# Substitutions in a nanobody against a Bartonella DUF1476 protein

The nanobody covers a largely helical surface of its target, a DUF1476 domain-containing protein from Bartonella, where hydrophobic side chains lie among charged and polar ones. All structures and binding effects described here come from computation, not experiment.

Target sequence: MDGMKERADAFEQKYMIDEELRFKANALSNRMIGLWAADRLGKTGEAANEYAKEVVNASFQRSNEEAVVQKIVHDFHASNVEIDESKLRNKMAQLLREAIERVKNS

Starting nanobody: EVQLQASGGGLVQPGGSLRLSCAASGIISSILFTSWYRQAPGKQREVVATISDLGDTNYQDSVEGRFTISRDMAKNTVYLQMNSLKPEDTAVYFCNAILDSPNLVGYWGQGTQVTVSS

Computed backbone of the complex, before any changes:
Amino acid sequence: MDGMKERADAFEQKYMIDEELRFKANALSNRMIGLWAADRLGKTGEAANEYAKEVVNASFQRSNEEAVVQKIVHDFHASNVEIDESKLRNKMAQLLREAIERVKNS
Amino acid sequence: EVQLQASGGGLVQPGGSLRLSCAASGIISSILFTSWYRQAPGKQREVVATISDLGDTNYQDSVEGRFTISRDMAKNTVYLQMNSLKPEDTAVYFCNAILDSPNLVGYWGQGTQVTVSS
């Protein structure tokens, strides 16, 4: 299970009850942050999709949020792109909330 | 669209083993990852194991060490090897494939029953 229970939002409590919705929302949010990062790395088309896939795959680690953060930070540094880790984490939280809404309304 | 065919369920004694298969066909684009879910009577469907197209895996804590998910790329088939089965593993098992798409479009197979009982 991930760290979703640390978000004391009533919607997130209902979401945690339904593991299928939680899994899809987590996967979707990680794809969304991967595409966001790919754009900042100057990737387009298939390259952006491949990068987003790498980010989703990183989320399969035991500490999945940390694995995603460390991958993106590492890749930005390797490409000489500035990254603020705190802003990245905030963006990830925003995109998780968006992903939950998309999965709930699909 | 993608069709998924799940098979391999059955009745086994506690401690036994089964191997589930999920064969994919149809309009096959890049599958991002394939998951096995299970649903016991009166319970919500839960994810059991996932394998990505890069080979990374994730397992529910209750099955880690006993279940192994793997993929045969040539056959477009994902397997779930279930060892040391317990009565608590009794459920209908479903496979699910998520495509590499903007909204992670997903497809479900029909279920296969696994019953662990003496």

Numbering is sequential along each chain rather than by an antibody scheme. Target residues are always identified as such, and all others belong to the nanobody. Each design is built on the running best, initially the starting nanobody, and compared with it.

## 1. Position 30

The first design has valine in place of Ser30, a CDR1 residue that makes no consistent contact with the target. The substitution is predicted to be harmless but no improvement, and is not kept. Valine also stays clear of the target, which probably explains the indifference.

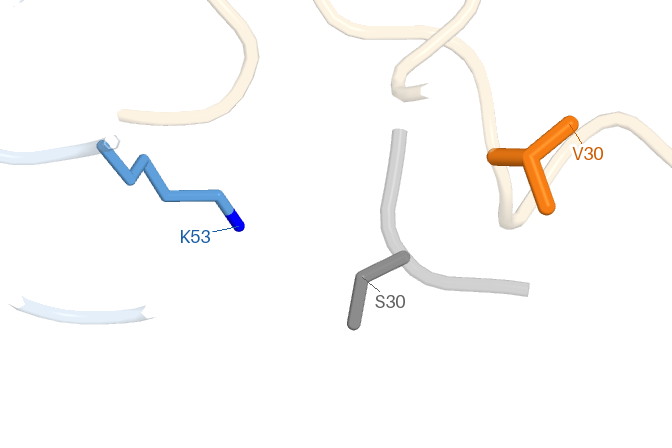
Valine in place of Ser30 near target Lys53, with the old side chain in gray, the new one in orange and target residues in blue. These views use one predicted model apiece and draw its polar contacts as dashes; the description keeps to bonds found in a majority of the models.

## 2. Position 56

Alanine goes in place of Asp56 in CDR2, which only grazes target Asn57, Phe60 and Gln61. The design ranks better and becomes the running best. Ala56 rests against target Phe60, and the CDR3 backbone gains hydrogen bonds to target Lys24 and Arg102. Removing an unpaired charge from beside an aromatic ring may account for the gain.

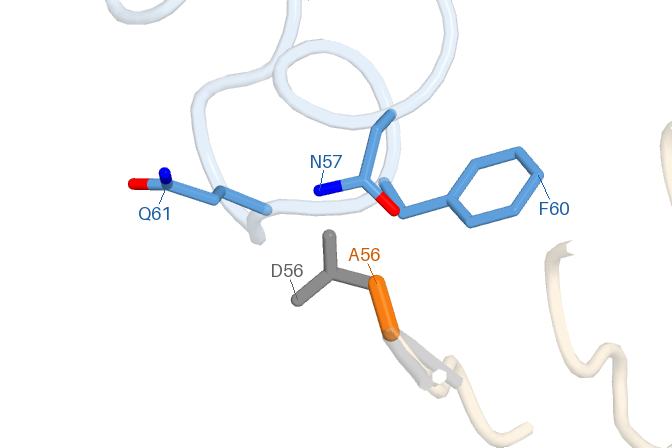
Alanine in place of Asp56, with target Asn57, Phe60 and Gln61.

## 3. Position 52

This design has lysine in place of Ser52, a CDR2 residue that hydrogen-bonds to target Asn57 and lies against target Phe60. The predicted loss is large, and serine stays. No reliable binding arrangement emerges, so new contacts cannot be described. A long, charged side chain plausibly does not fit where serine sits.

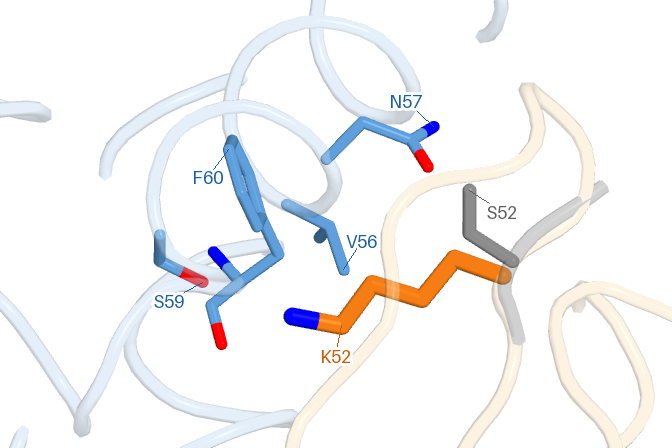
Lysine in place of Ser52, with target Val56, Asn57, Ser59 and Phe60.

## 4. Position 103

In CDR3, tryptophan is tried in place of Asn103, which has only slight contact with target Lys24 and Arg102. The design underperforms in silico and is set aside. Trp103 leans on target Arg102, but the backbone hydrogen bond from Pro102 to that arginine disappears, as do contacts of Leu32 and Val47. The ring may disturb more than it adds.

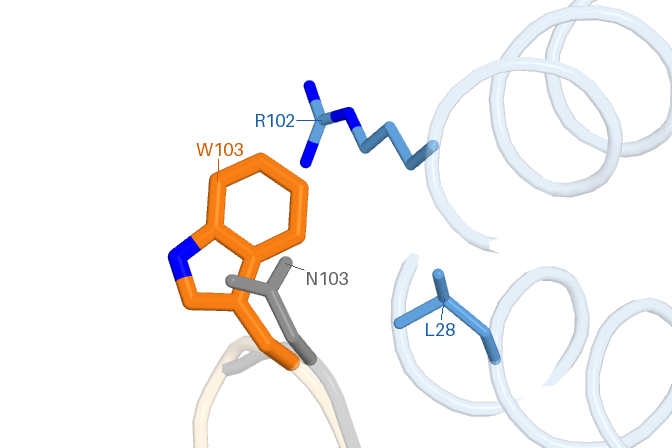
Tryptophan in place of Asn103, with target Leu28 and Arg102.

## 5. Position 98

Leucine goes in place of Ile98, a CDR3 residue without lasting target contact. This is expected to enhance affinity, and Leu98 joins the running best. It reaches target Phe23 and Lys24, while Asp53 gains a hydrogen bond to target Asn57. Some contacts lapse, including the hydrogen bond of Pro102. Branching farther from the backbone probably lets leucine meet a surface that its isomer misses.

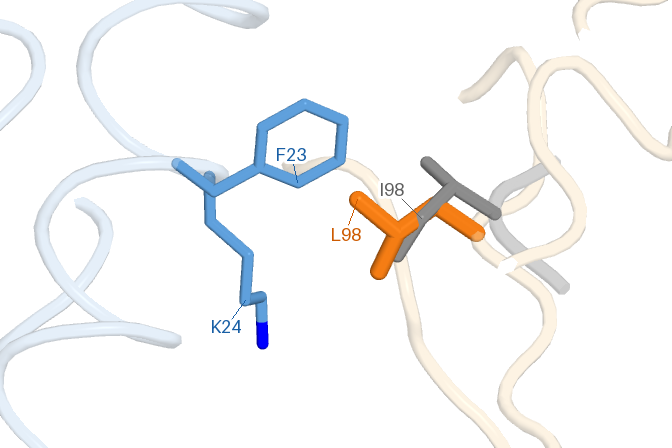
Leucine in place of Ile98, with target Phe23 and Lys24.

## 6. Position 104

The design carries phenylalanine in place of Leu104, which sits in CDR3 against target Ala27 and Leu28. It ranks far worse, so leucine remains. Phe104 keeps both contacts and extends to target Arg31, while Asp53 loses its hydrogen bond to target Asn57. The contacts hardly explain so large a loss, though a rigid ring may fit this patch poorly.

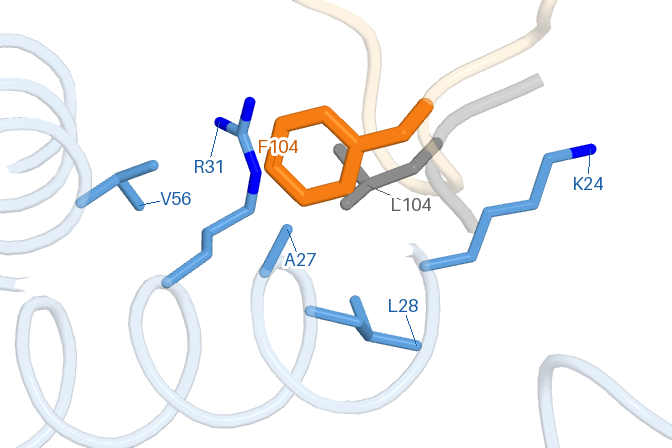
Phenylalanine in place of Leu104, with target Lys24, Ala27, Leu28, Arg31 and Val56.

## 7. Position 33

Histidine is tried in place of Phe33, the CDR1 residue lying across target Phe23, Val56 and Phe60. The substitution is predicted to be harmful and is dropped. His33 no longer meets target Val56, Thr50 and Ala56 lose contact with target Phe60, and Ser52 loses its hydrogen bond. A polar ring seems ill suited to this hydrophobic cluster.

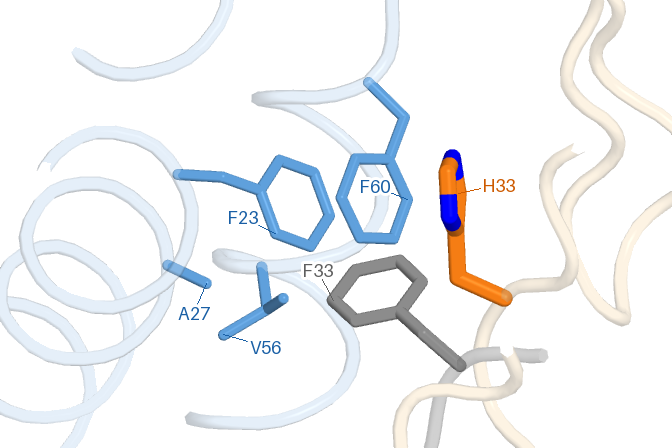
Histidine in place of Phe33, with target Phe23, Ala27, Val56 and Phe60.

## 8. Positions 100 and 102

CDR3 receives valine in place of Asp100 and glutamate in place of Pro102. Asp100 forms a salt bridge with target Arg31 and touches target Lys53, while Pro102 brushes target Leu28, Arg31 and Arg102. Together they give a predicted loss, and neither is kept. Val100 contacts target Arg31 without pairing with its charge, and Glu102 only skims it. The missing salt bridge is a plausible cause, but either substitution could contribute.

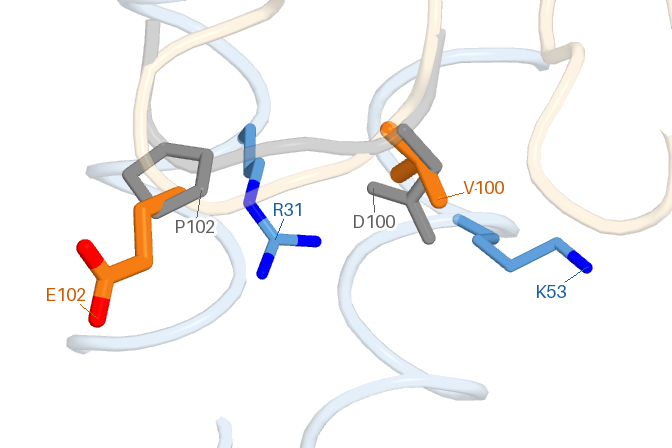
Valine in place of Asp100 and glutamate in place of Pro102, with target Arg31 and Lys53.

## 9. Position 58

Arginine goes in place of Asn58, a CDR2 residue that touches target Phe60 and hydrogen-bonds to its backbone. The design outperforms the running best in silico and succeeds it. Arg58 stays against target Phe60 and hydrogen-bonds to target Ser63, while Pro102 regains its bond to target Arg102. Arginine's length may let it cover the ring and still reach a polar partner.

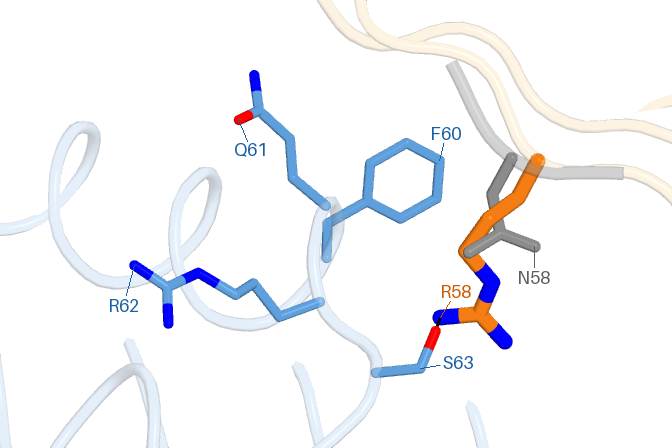
Arginine in place of Asn58, with target Phe60, Gln61, Arg62 and Ser63.

## 10. Positions 50 and 101

This design has tryptophan in place of both Thr50, which meets target Phe60 from CDR2, and Ser101, which grazes target Arg31 from CDR3. The pair is expected to reduce affinity sharply and is discarded. Trp50 contacts target Phe23 and Phe60, and Trp101 lies against target Arg31, but Leu32, Ser52 and Ala56 each lose contact with a target residue. Crowding is likely, although it cannot be assigned to one ring.

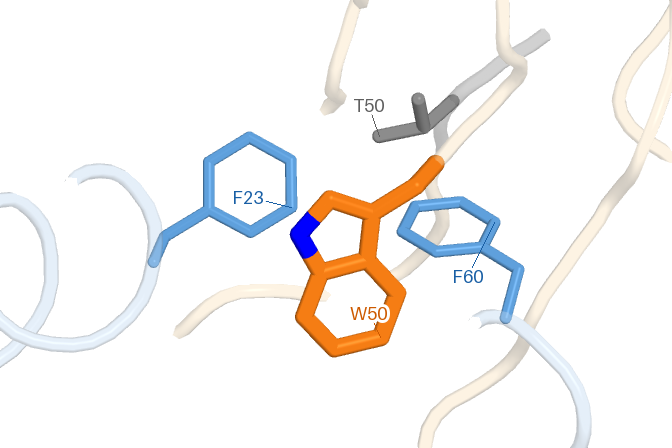
Tryptophan in place of Thr50, with target Phe23 and Phe60.

## 11. Positions 52 and 103

Alanine in place of Ser52 is combined with serine in place of Asn103. Ser52 bonds to target Asn57 and touches target Phe60, while Asn103 lightly meets target Lys24, Leu28 and Arg102. The combination ranks worse and is not retained. Ala52 keeps the ring contact, Ser103 remains peripheral, and neither position 52 nor Asp53 now hydrogen-bonds to target Asn57. Those bonds may matter, but the two substitutions are not separated.

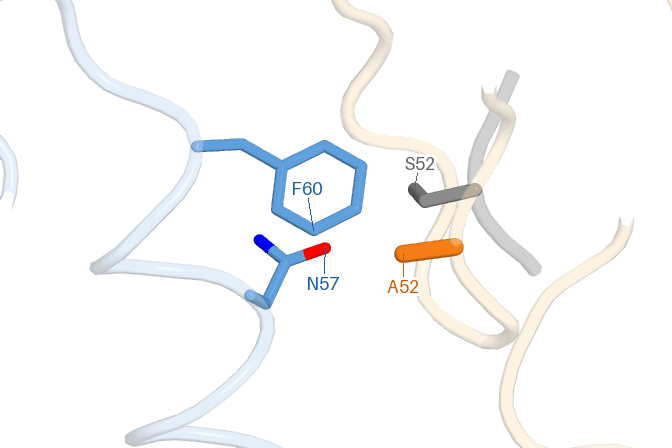
Alanine in place of Ser52, with target Asn57 and Phe60.

## 12. Position 56

Asparagine is tried in place of Ala56, which now rests against target Phe60 and Gln61. The ranking is essentially unchanged, and alanine stays. Asn56 preserves both contacts and adds a hydrogen bond to target Asn57. Since asparagine is close to aspartate in size, the original residue's drawback was probably its charge.

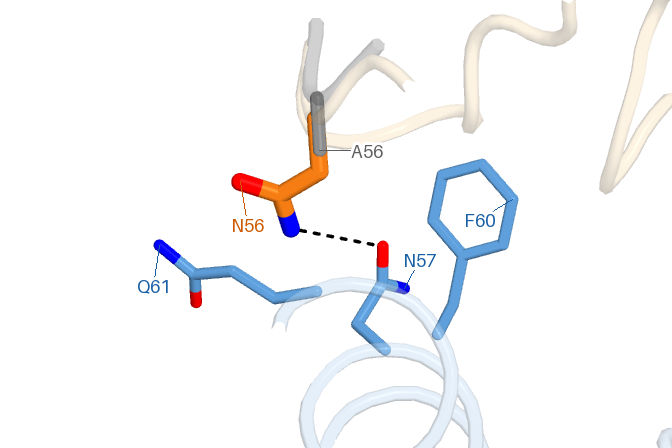
Asparagine in place of Ala56, with target Asn57, Phe60 and Gln61.

## 13. Position 102

The design has glycine in place of Pro102, whose backbone hydrogen-bonds to target Arg102. A large predicted loss follows, and proline is retained. Gly102 lacks that bond and only brushes target Leu28 and Arg31. Proline's ring may hold CDR3 in a shape that flexible glycine cannot maintain.

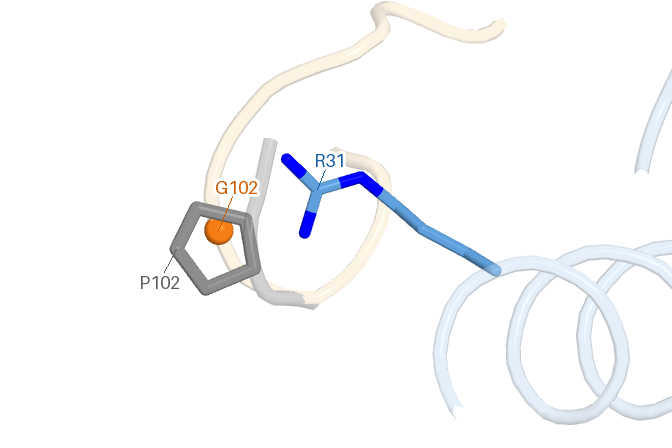
Glycine in place of Pro102, with target Arg31.

## 14. Position 58

Valine goes in place of Arg58, which lies against target Phe60 and bonds to target Ser63. This is predicted to be very harmful, so arginine remains. Val58 keeps the ring contact but cannot make the side-chain hydrogen bond. Contacts of Gln44, Ala56 and Leu104 also lapse, and Glu46 approaches the similarly charged target Glu19. In this background, arginine may help to position the wider interface.

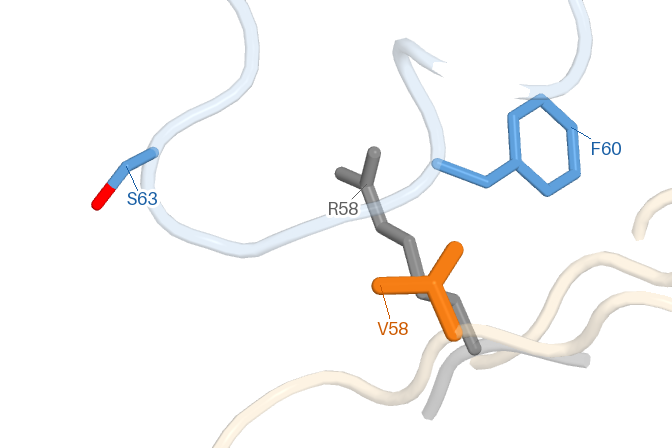
Valine in place of Arg58, with target Phe60 and Ser63.

## 15. Position 50

Here valine stands in place of Thr50, a neighbor of target Phe60. The design underperforms in silico and is not carried forward. Val50 touches both target Phe23 and Phe60, while Glu46 comes near target Glu19. The contacts offer no clear explanation, but added hydrophobic contact is evidently not enough here.

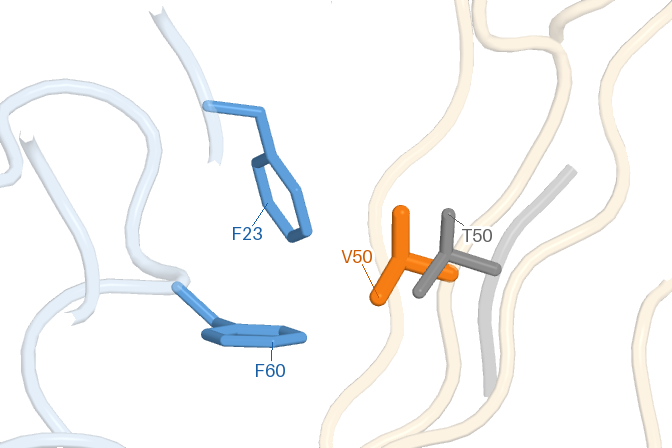
Valine in place of Thr50, with target Phe23 and Phe60.

## 16. Position 102

Leucine is tried in place of Pro102, the backbone partner of target Arg102. It ranks worse, leaving proline in the running best. Leu102 loses the hydrogen bond and only skims target Leu28, Arg31 and Arg102, although Ser101 gains a backbone bond to target Arg31. Taken with glycine, this suggests that proline's backbone constraint matters more than hydrophobic bulk.

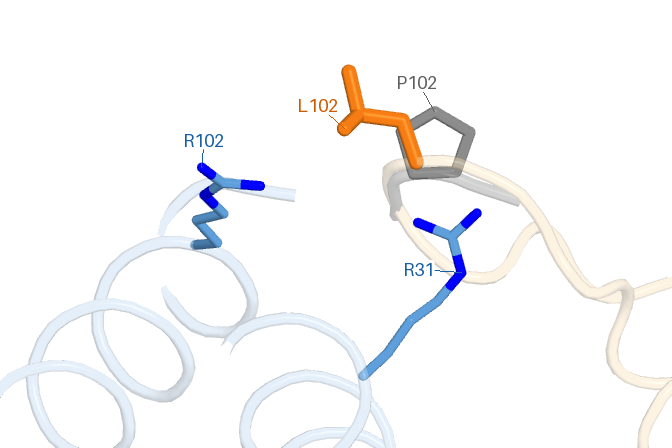
Leucine in place of Pro102, with target Arg31 and Arg102.

## 17. Positions 33 and 106

This design has leucine in place of Phe33, which contacts target Phe23, Val56 and Phe60, and serine in place of Gly106, a CDR3 residue with no regular target contact. The result is a predicted gain, and both enter the running best. Leu33 keeps the same partners, and Ser106 grazes target Lys24. Leu32 now reaches target Val56 and Thr50 reaches target Phe23, though some CDR2 contacts fade. Unlike histidine, leucine keeps the cluster nonpolar, but neither substitution can be credited alone.

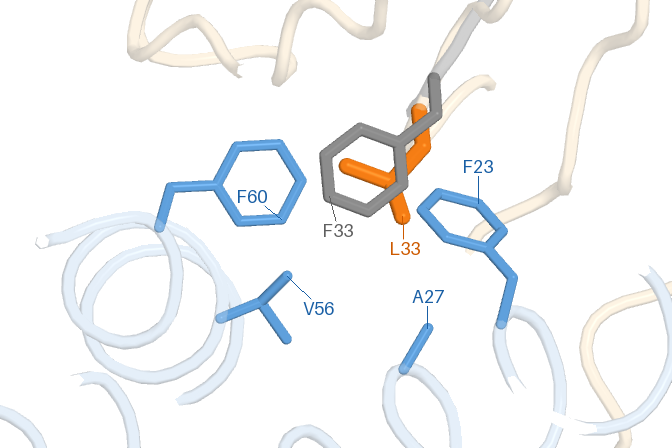
Leucine in place of Phe33, with target Phe23, Ala27, Val56 and Phe60.

## 18. Positions 57 and 58

CDR2 receives leucine in place of Thr57, which brushes target Phe60, and valine in place of Arg58, which touches that ring and now hydrogen-bonds to the backbone of target Ser59. The pair is predicted to be harmless, without a gain, and is not adopted. Leu57 stays marginal, while Val58 keeps only the ring contact. The contrast with design 14 could reflect compensation by Leu57 or the changed background; the contacts do not say which.

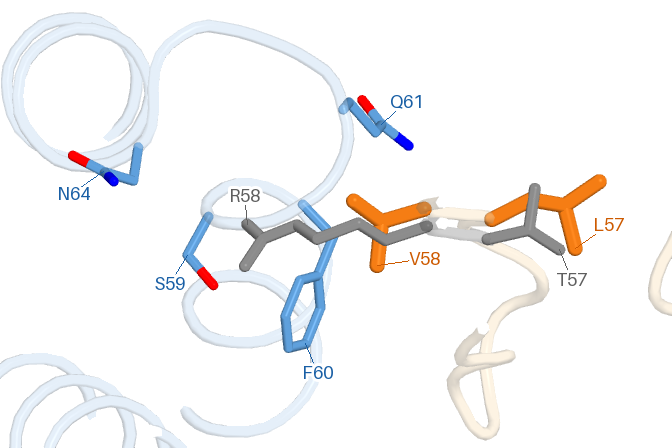
Valine in place of Arg58 and leucine in place of Thr57, with target Ser59, Phe60, Gln61 and Asn64.

## The best design and what the predictions favor

Design 17 is the overall best, carrying Leu33, Ala56, Arg58, Leu98 and Ser106. It ranks far better than the starting nanobody, and its interface is modelled with confidence.

Final nanobody: EVQLQASGGGLVQPGGSLRLSCAASGIISSILLTSWYRQAPGKQREVVATISDLGATRYQDSVEGRFTISRDMAKNTVYLQMNSLKPEDTAVYFCNALLDSPNLVSYWGQGTQVTVSS

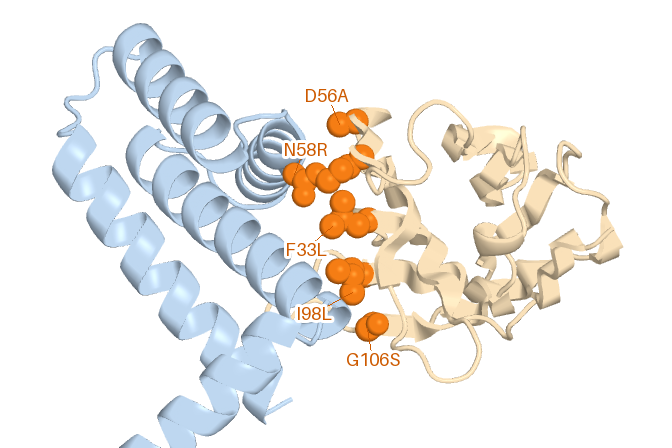
The whole final complex, with the target in pale blue, the nanobody in pale orange and side chains that differ from the start as orange spheres.

The predictions favor moderately sized hydrophobic side chains over the target's nonpolar surface: Leu33 against target Phe23, Val56 and Phe60, Leu98 against target Phe23 and Lys24, and Leu104 against target Ala27 and Leu28. Around target Asn57 and Phe60, they favor threonine at 50, a hydrogen-bonding serine at 52 and a small, uncharged residue at 56. Arginine is preferred at 58, although valine is tolerated alongside Leu57 in the final background.

The favored design also pairs Asp53 with target Lys53 and Asp100 with target Arg31, though neither salt bridge is tested alone, and keeps a proline at 102 whose backbone bonds to target Arg102. The predictions argue against lysine at 52, histidine at 33, aspartate at 56 and replacing Pro102. They also discourage bulky rings at 103, at 104, or at 50 and 101 together, even where those rings make new contacts.